The starting design is a 64-residue helical minibinder against an anti-sigma factor antagonist from the FCB group of bacteria.

Target sequence: MKLNSREQNGVIVLELKGKIMGGPDATVLKEAIREHVNKNAKNVVIDLKEVDWMNSTGLGIMISCLKTVREAGGEMRLSNVTDKIKSLLTITKLITVVDAYNSTDEAVASIGKQ

Starting binder: SSEAAELLKEIIKDNKEEAKNMDDPEDKEFLKDFFKSLAEIFGEDGDEELKEAVEAFVKWLEEN

All structures and binding effects described here are computed rather than measured.

The binder's first helix lays Leu7 and Ile11 against the target's Val97 and nearby side chains. Its second helix sets Phe30, Phe34, Leu38 and Ile41 along a largely nonpolar target surface around Leu59, Gly60 and Ile63. At the edge, the binder's Asp45 and Asp47 pair with the target's Lys30 and Lys67, respectively.

## Asp14 to His

With the starting design as the baseline, Asp14 to His raises predicted affinity. In the first helix, Asp14 touches the target's Lys93 and hydrogen-bonds to Thr96. Histidine gives up that bond but rests against both residues, so its broader ring may suit this spot better. This variant becomes the parent sequence.

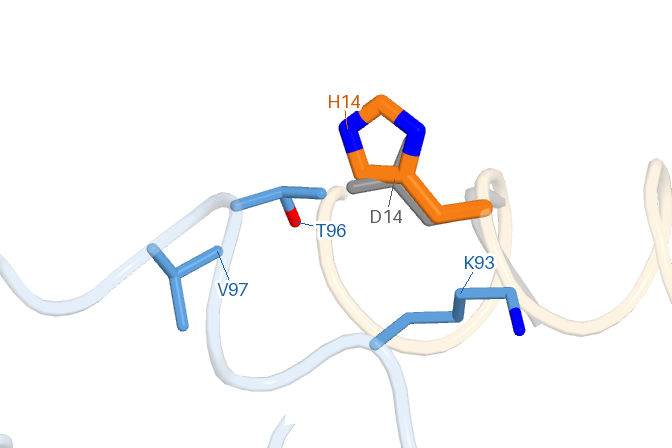
Asp14 to His beside the target's Lys93, Thr96 and Val97, with the old side chain gray, the new one orange and target residues blue. The close-ups each come from a single predicted structure, whose polar contacts are dashed; a bond that most other predictions lack is treated as absent in the text.

## Glu3 to Tyr and Leu7 to Asn

The variant combining Glu3 to Tyr and Leu7 to Asn is predicted to bind far more weakly than the parent sequence. Tyr3 lies against the target's Arg70, which Glu3 only grazes. Leu7 contacts the target's Leu66, Lys67 and Val97, whereas Asn7 keeps only Val97, and the binder's Ser1 loses its hydrogen bond to the target's Glu71. A polar amide on a nonpolar patch is a plausible cost, but the two effects cannot be separated. Neither edit is kept.

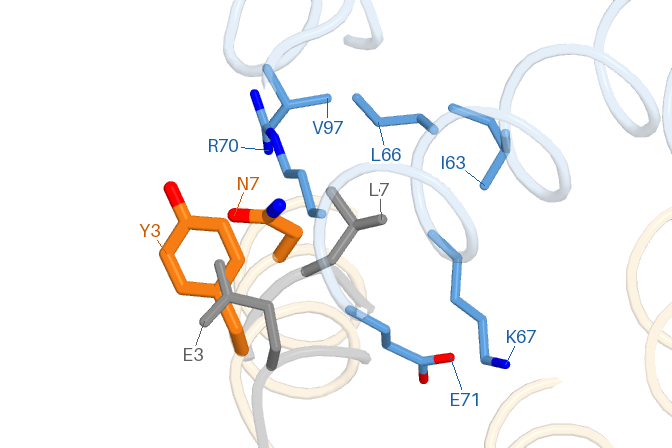
Glu3 to Tyr and Leu7 to Asn near the target's Leu66, Lys67, Arg70 and Val97.

## Ile11 to Leu

The Ile11 to Leu variant is expected to perform worse than the parent sequence and is dropped. Isoleucine reaches the target's Ile63, Leu94 and Val97. Leucine branches farther from the backbone and meets Lys93 and Leu94 instead, while the binder's Leu7 also leaves Val97. Poorer coverage of this hydrophobic patch may explain the decline.

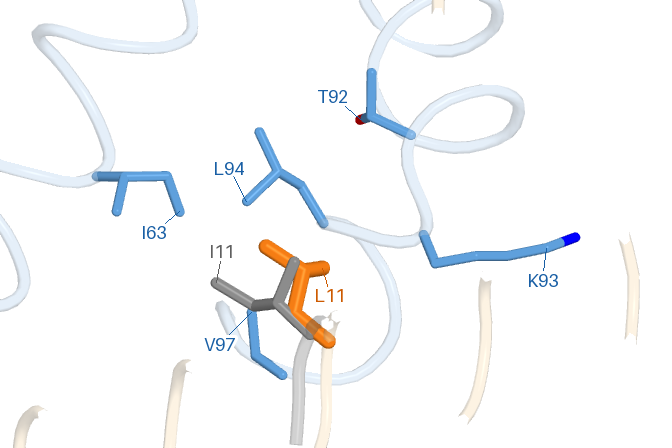
Ile11 to Leu with the target's Ile63, Lys93, Leu94 and Val97.

## Phe34 to Tyr

Introduced into the binder, Phe34 to Tyr severely compromises predicted affinity and is not kept. Phenylalanine sits mid-interface on the target's Leu59, Gly60, Ile63, Thr92 and Leu94. The variant cannot be placed reliably, so its contacts are unknown, but the added hydroxyl may be hard to bury here.

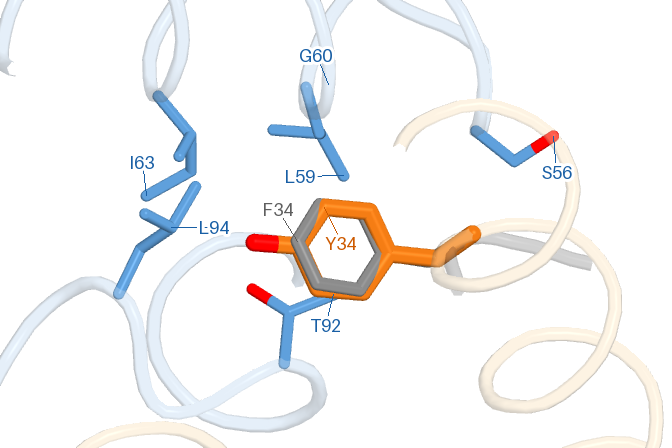
Phe34 to Tyr among the target's Leu59, Gly60, Ile63, Thr92 and Leu94.

## Ala4 to Phe

The Ala4 to Phe variant's affinity is estimated to be higher than that of the parent sequence. Alanine touches only the target's Lys67, while the ring extends across Ile63 and Leu66 too. The added nonpolar burial appears to outweigh losses along the first helix, including contact between the binder's Leu7 and the target's Leu66. Phe4 joins His14 in the parent sequence.

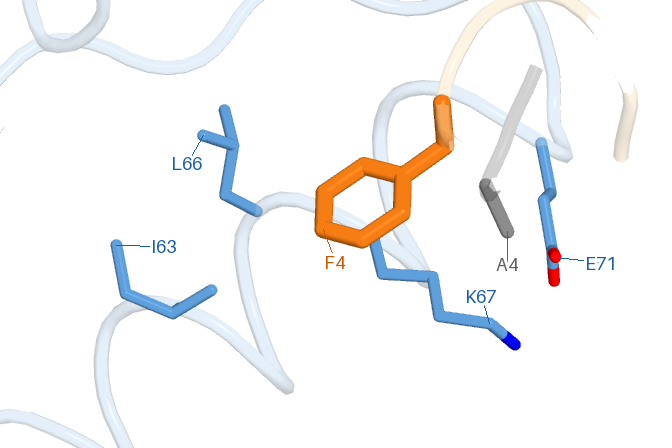
Ala4 to Phe against the target's Ile63, Leu66 and Lys67.

## Ile11 to Leu with Phe4 present

On this background, Ile11 to Leu keeps predicted affinity near baseline. Leucine retains the target's Leu94 and trades Val97 for Lys93. The binder's Phe4 now covers the target's Ile63 and Ile11 no longer does, so the swap may have less to disturb than before. Isoleucine stays.

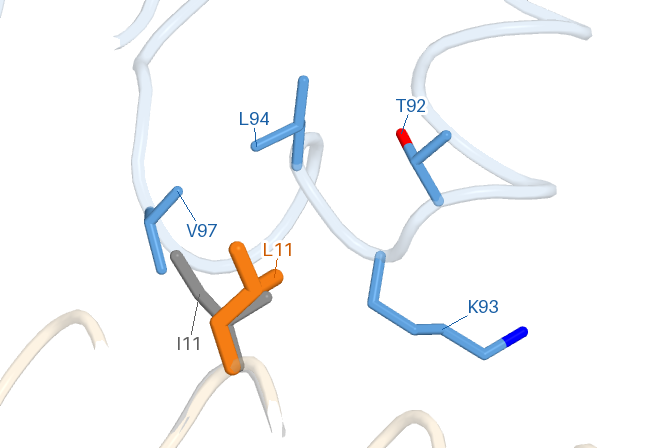
Ile11 to Leu near the target's Lys93, Leu94 and Val97.

## Glu18 to Phe

The Glu18 to Phe variant, set against the parent sequence, is a weaker binder in the prediction and is discarded. Phenylalanine keeps glutamate's contact with the target's Lys93 and adds Ile91. That extra contact may not repay the loss of a negative charge beside the lysine.

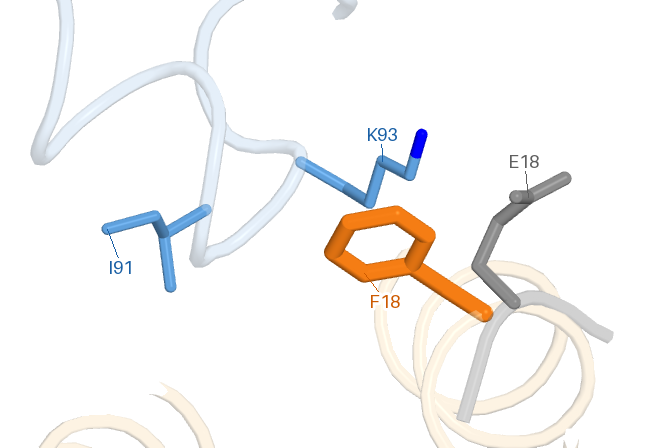
Glu18 to Phe beside the target's Ile91 and Lys93.

## Ser1 to Thr

The Ser1 to Thr variant is predicted to perform worse than the parent sequence, so serine remains. At the binder's N-terminus, Ser1 makes a backbone hydrogen bond to the target's Glu71, while threonine finds no lasting contact. Losing that bond may matter, although it comes and goes in other variants and is an uncertain explanation.

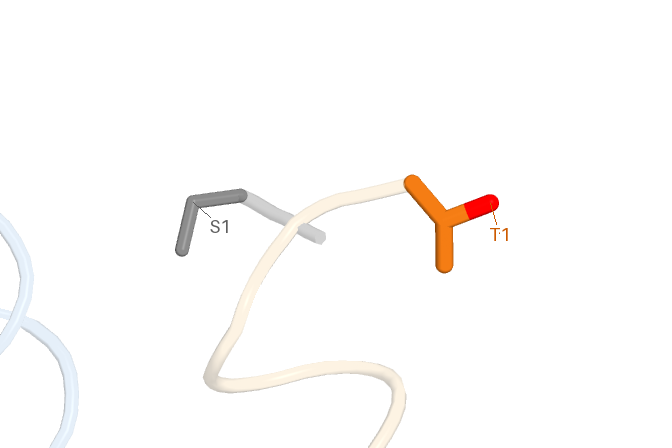
Ser1 to Thr, with the old binder laid onto the new pose and no target residue close enough to draw.

## Phe34 to Tyr with Phe4 present

In the current parent sequence, Phe34 to Tyr sharply reduces computed affinity and is again left out. Tyrosine keeps the target's Leu59, Gly60, Thr92 and Leu94 but loses Ile63. The binder's Ile11 and Asp27 also part from the target's Leu94 and Ile91, respectively, suggesting that accommodating the hydroxyl disturbs both helices' fit.

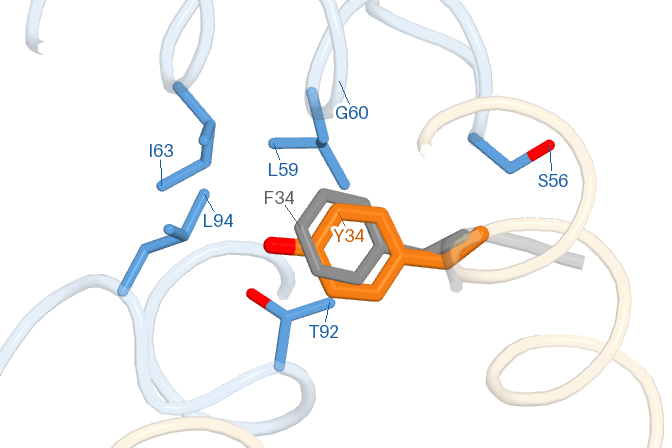
Phe34 to Tyr with the target's Leu59, Gly60, Ile63, Thr92 and Leu94.

## Phe34 to Pro

The Phe34 to Pro variant's affinity is estimated to be far below that of the parent sequence, and the edit is dropped. Proline touches only the target's Ser56 and Thr92, abandoning Leu59, Gly60, Ile63 and Leu94. It probably leaves the site underfilled and, lacking a backbone NH, may distort the second helix. New target contacts from the binder's Phe35 and Ser37 do not compensate.

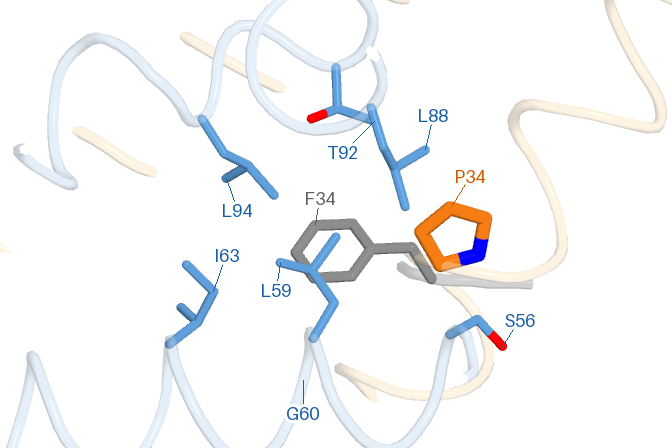
Phe34 to Pro near the target's Ser56, Leu59, Ile63, Thr92 and Leu94.

## Ile41 to Leu

With the parent sequence as the baseline, Ile41 to Leu leaves predicted affinity about level and is not adopted. Both side chains cover the target's Gly60 and Ile61. Leucine adds Ser64, but the binder's Asp45 loses its hydrogen bond to that serine, and its Asp47 comes near the target's like-charged Glu71. These changes may cancel.

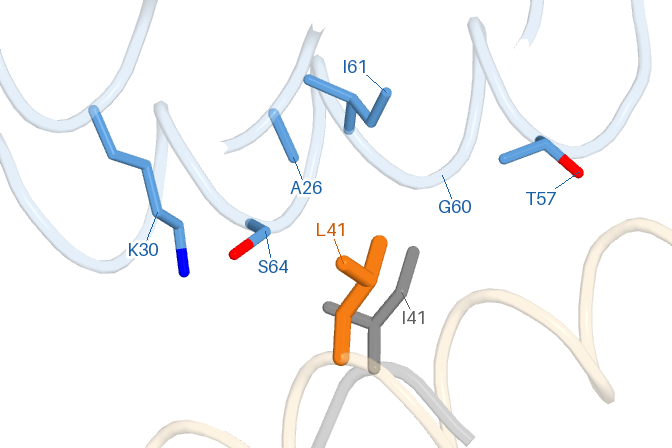
Ile41 to Leu by the target's Gly60, Ile61 and Ser64.

## Ser37 to Ala

The Ser37 to Ala variant is modelled as a roughly equivalent binder, and serine is retained. Alanine still touches the target's Thr57 but cannot make serine's hydrogen bond to it. That bond may contribute little, or alanine's preference for helices may offset its loss.

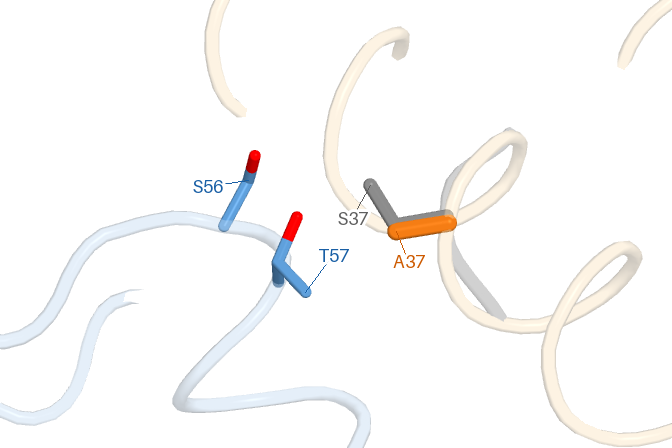
Ser37 to Ala next to the target's Ser56 and Thr57.

## Phe34 to Asn

The Phe34 to Asn variant is expected to perform far worse than the parent sequence and is set aside. No dependable binding arrangement emerges. A short polar amide is presumably a poor substitute for the ring against the target's Leu59, Ile63 and Leu94.

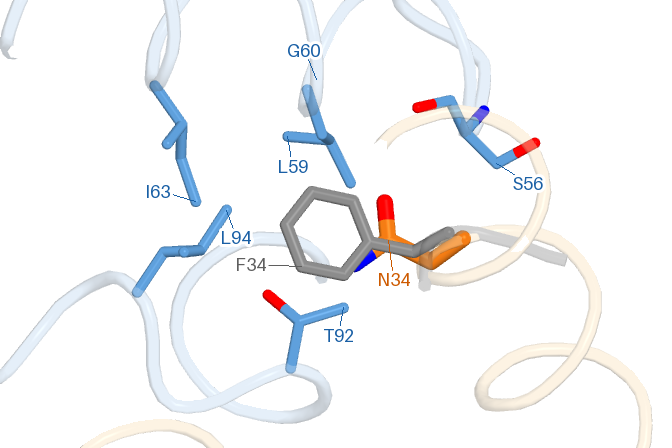
Phe34 to Asn among the target's Leu59, Gly60, Ile63, Thr92 and Leu94.

## Leu50 to Glu

Introduced into the binder's third helix, Leu50 to Glu greatly lowers predicted affinity, so leucine stays. Leucine rests on the target's Lys67. Glutamate forms a salt bridge with that lysine, but the binder's Asp47 loses its own, and Glu50 sits near the target's negative Glu71. The binder's Asp45 also loses its hydrogen bond to the target's Ser64. The edit seems to exchange one ion pair for another while adding repulsion.

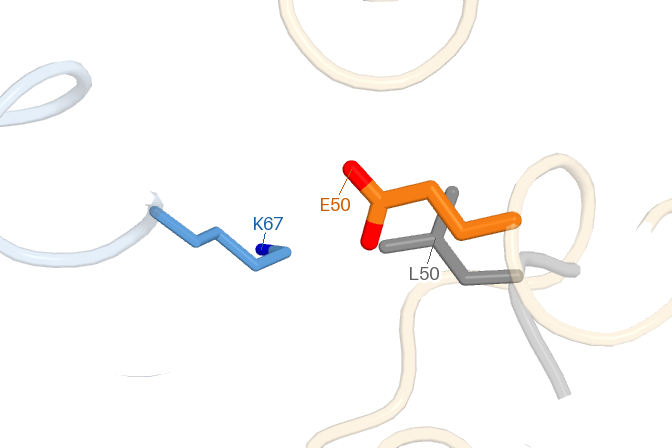
Leu50 to Glu beside the target's Lys67.

## Leu7 to Met and Phe34 to Tyr

With Leu7 to Met and Phe34 to Tyr together, affinity is estimated to be much lower than that of the parent sequence. Methionine keeps the target's Val97 and exchanges Arg70 for Leu66. Tyrosine gains the target's Ser56 but loses Ile63 and Leu94. Since Tyr34 alone causes a large predicted drop, it could account for this one, leaving methionine's effect unclear. The pair is not kept.

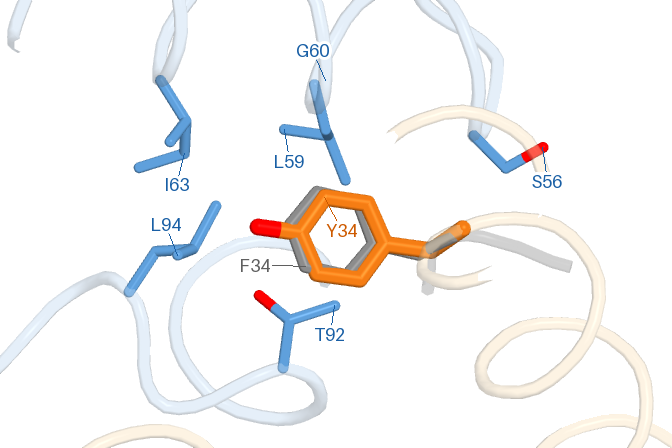
Phe34 to Tyr near the target's Ser56, Leu59, Ile63, Thr92 and Leu94.

## Leu7 to Met and Asp45 to Glu

Together, Leu7 to Met and Asp45 to Glu raise predicted affinity above that of the parent sequence. Met7 again trades the target's Arg70 for Leu66 while holding Val97. Glu45 preserves aspartate's salt bridge to the target's Lys30 and hydrogen bond to Ser64. Flexible nonpolar packing or the longer acid's reach could help, but neither edit is tested alone. Both are carried forward.

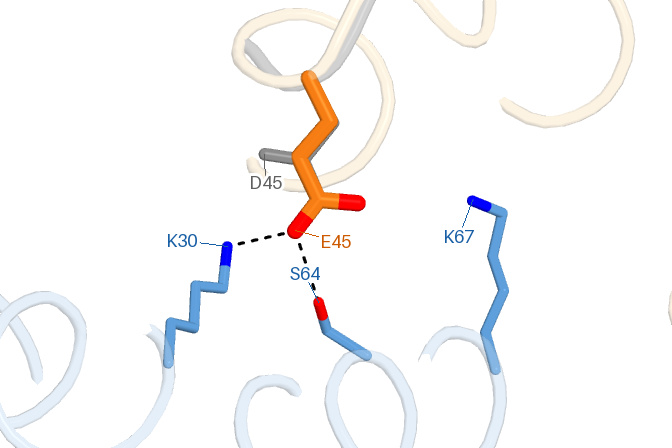
Asp45 to Glu with the target's Lys30, Ser64 and Lys67.

## The resulting design

The best design carries Ala4 to Phe, Leu7 to Met, Asp14 to His and Asp45 to Glu. It is predicted to bind far better than the starting design, with a confidently modelled interface.

Final binder: SSEFAEMLKEIIKHNKEEAKNMDDPEDKEFLKDFFKSLAEIFGEEGDEELKEAVEAFVKWLEEN

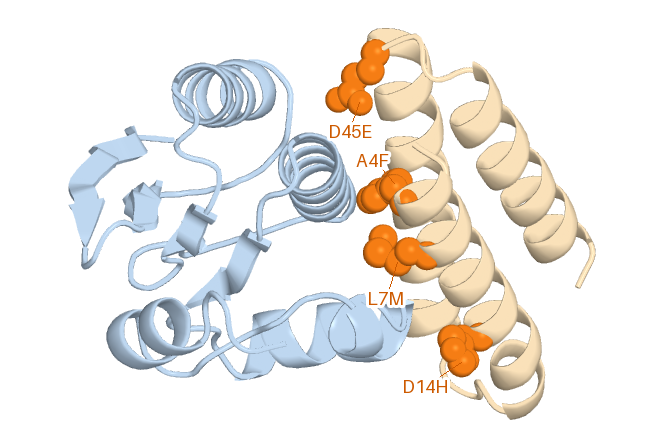
The whole final complex, with the target pale blue, the binder pale orange and side chains that differ from the start as orange spheres.

## What the target wants

The predictions favor hydrophobic coverage of the target's Leu59, Ile63, Leu66, Leu94 and Val97. The binder's Phe34 is central, and tyrosine, proline and asparagine all fare badly there. Its neighbors Phe30 and Leu38 make further nonpolar contacts but are untested. On the first helix, the favored combination is an aromatic ring at position 4, a nonpolar chain such as methionine at 7, isoleucine at 11 and histidine at 14. Binder positions 37 and 41 tolerate the conservative swaps tried.

At the rim, the best design keeps Ser1 and places Glu18, Glu45 and Asp47 by the target's Lys93, Lys30 and Lys67, respectively. The predictions argue against replacing the binder's Glu18 with phenylalanine, or its Leu50 with an acid that competes for the target's Lys67 and approaches Glu71.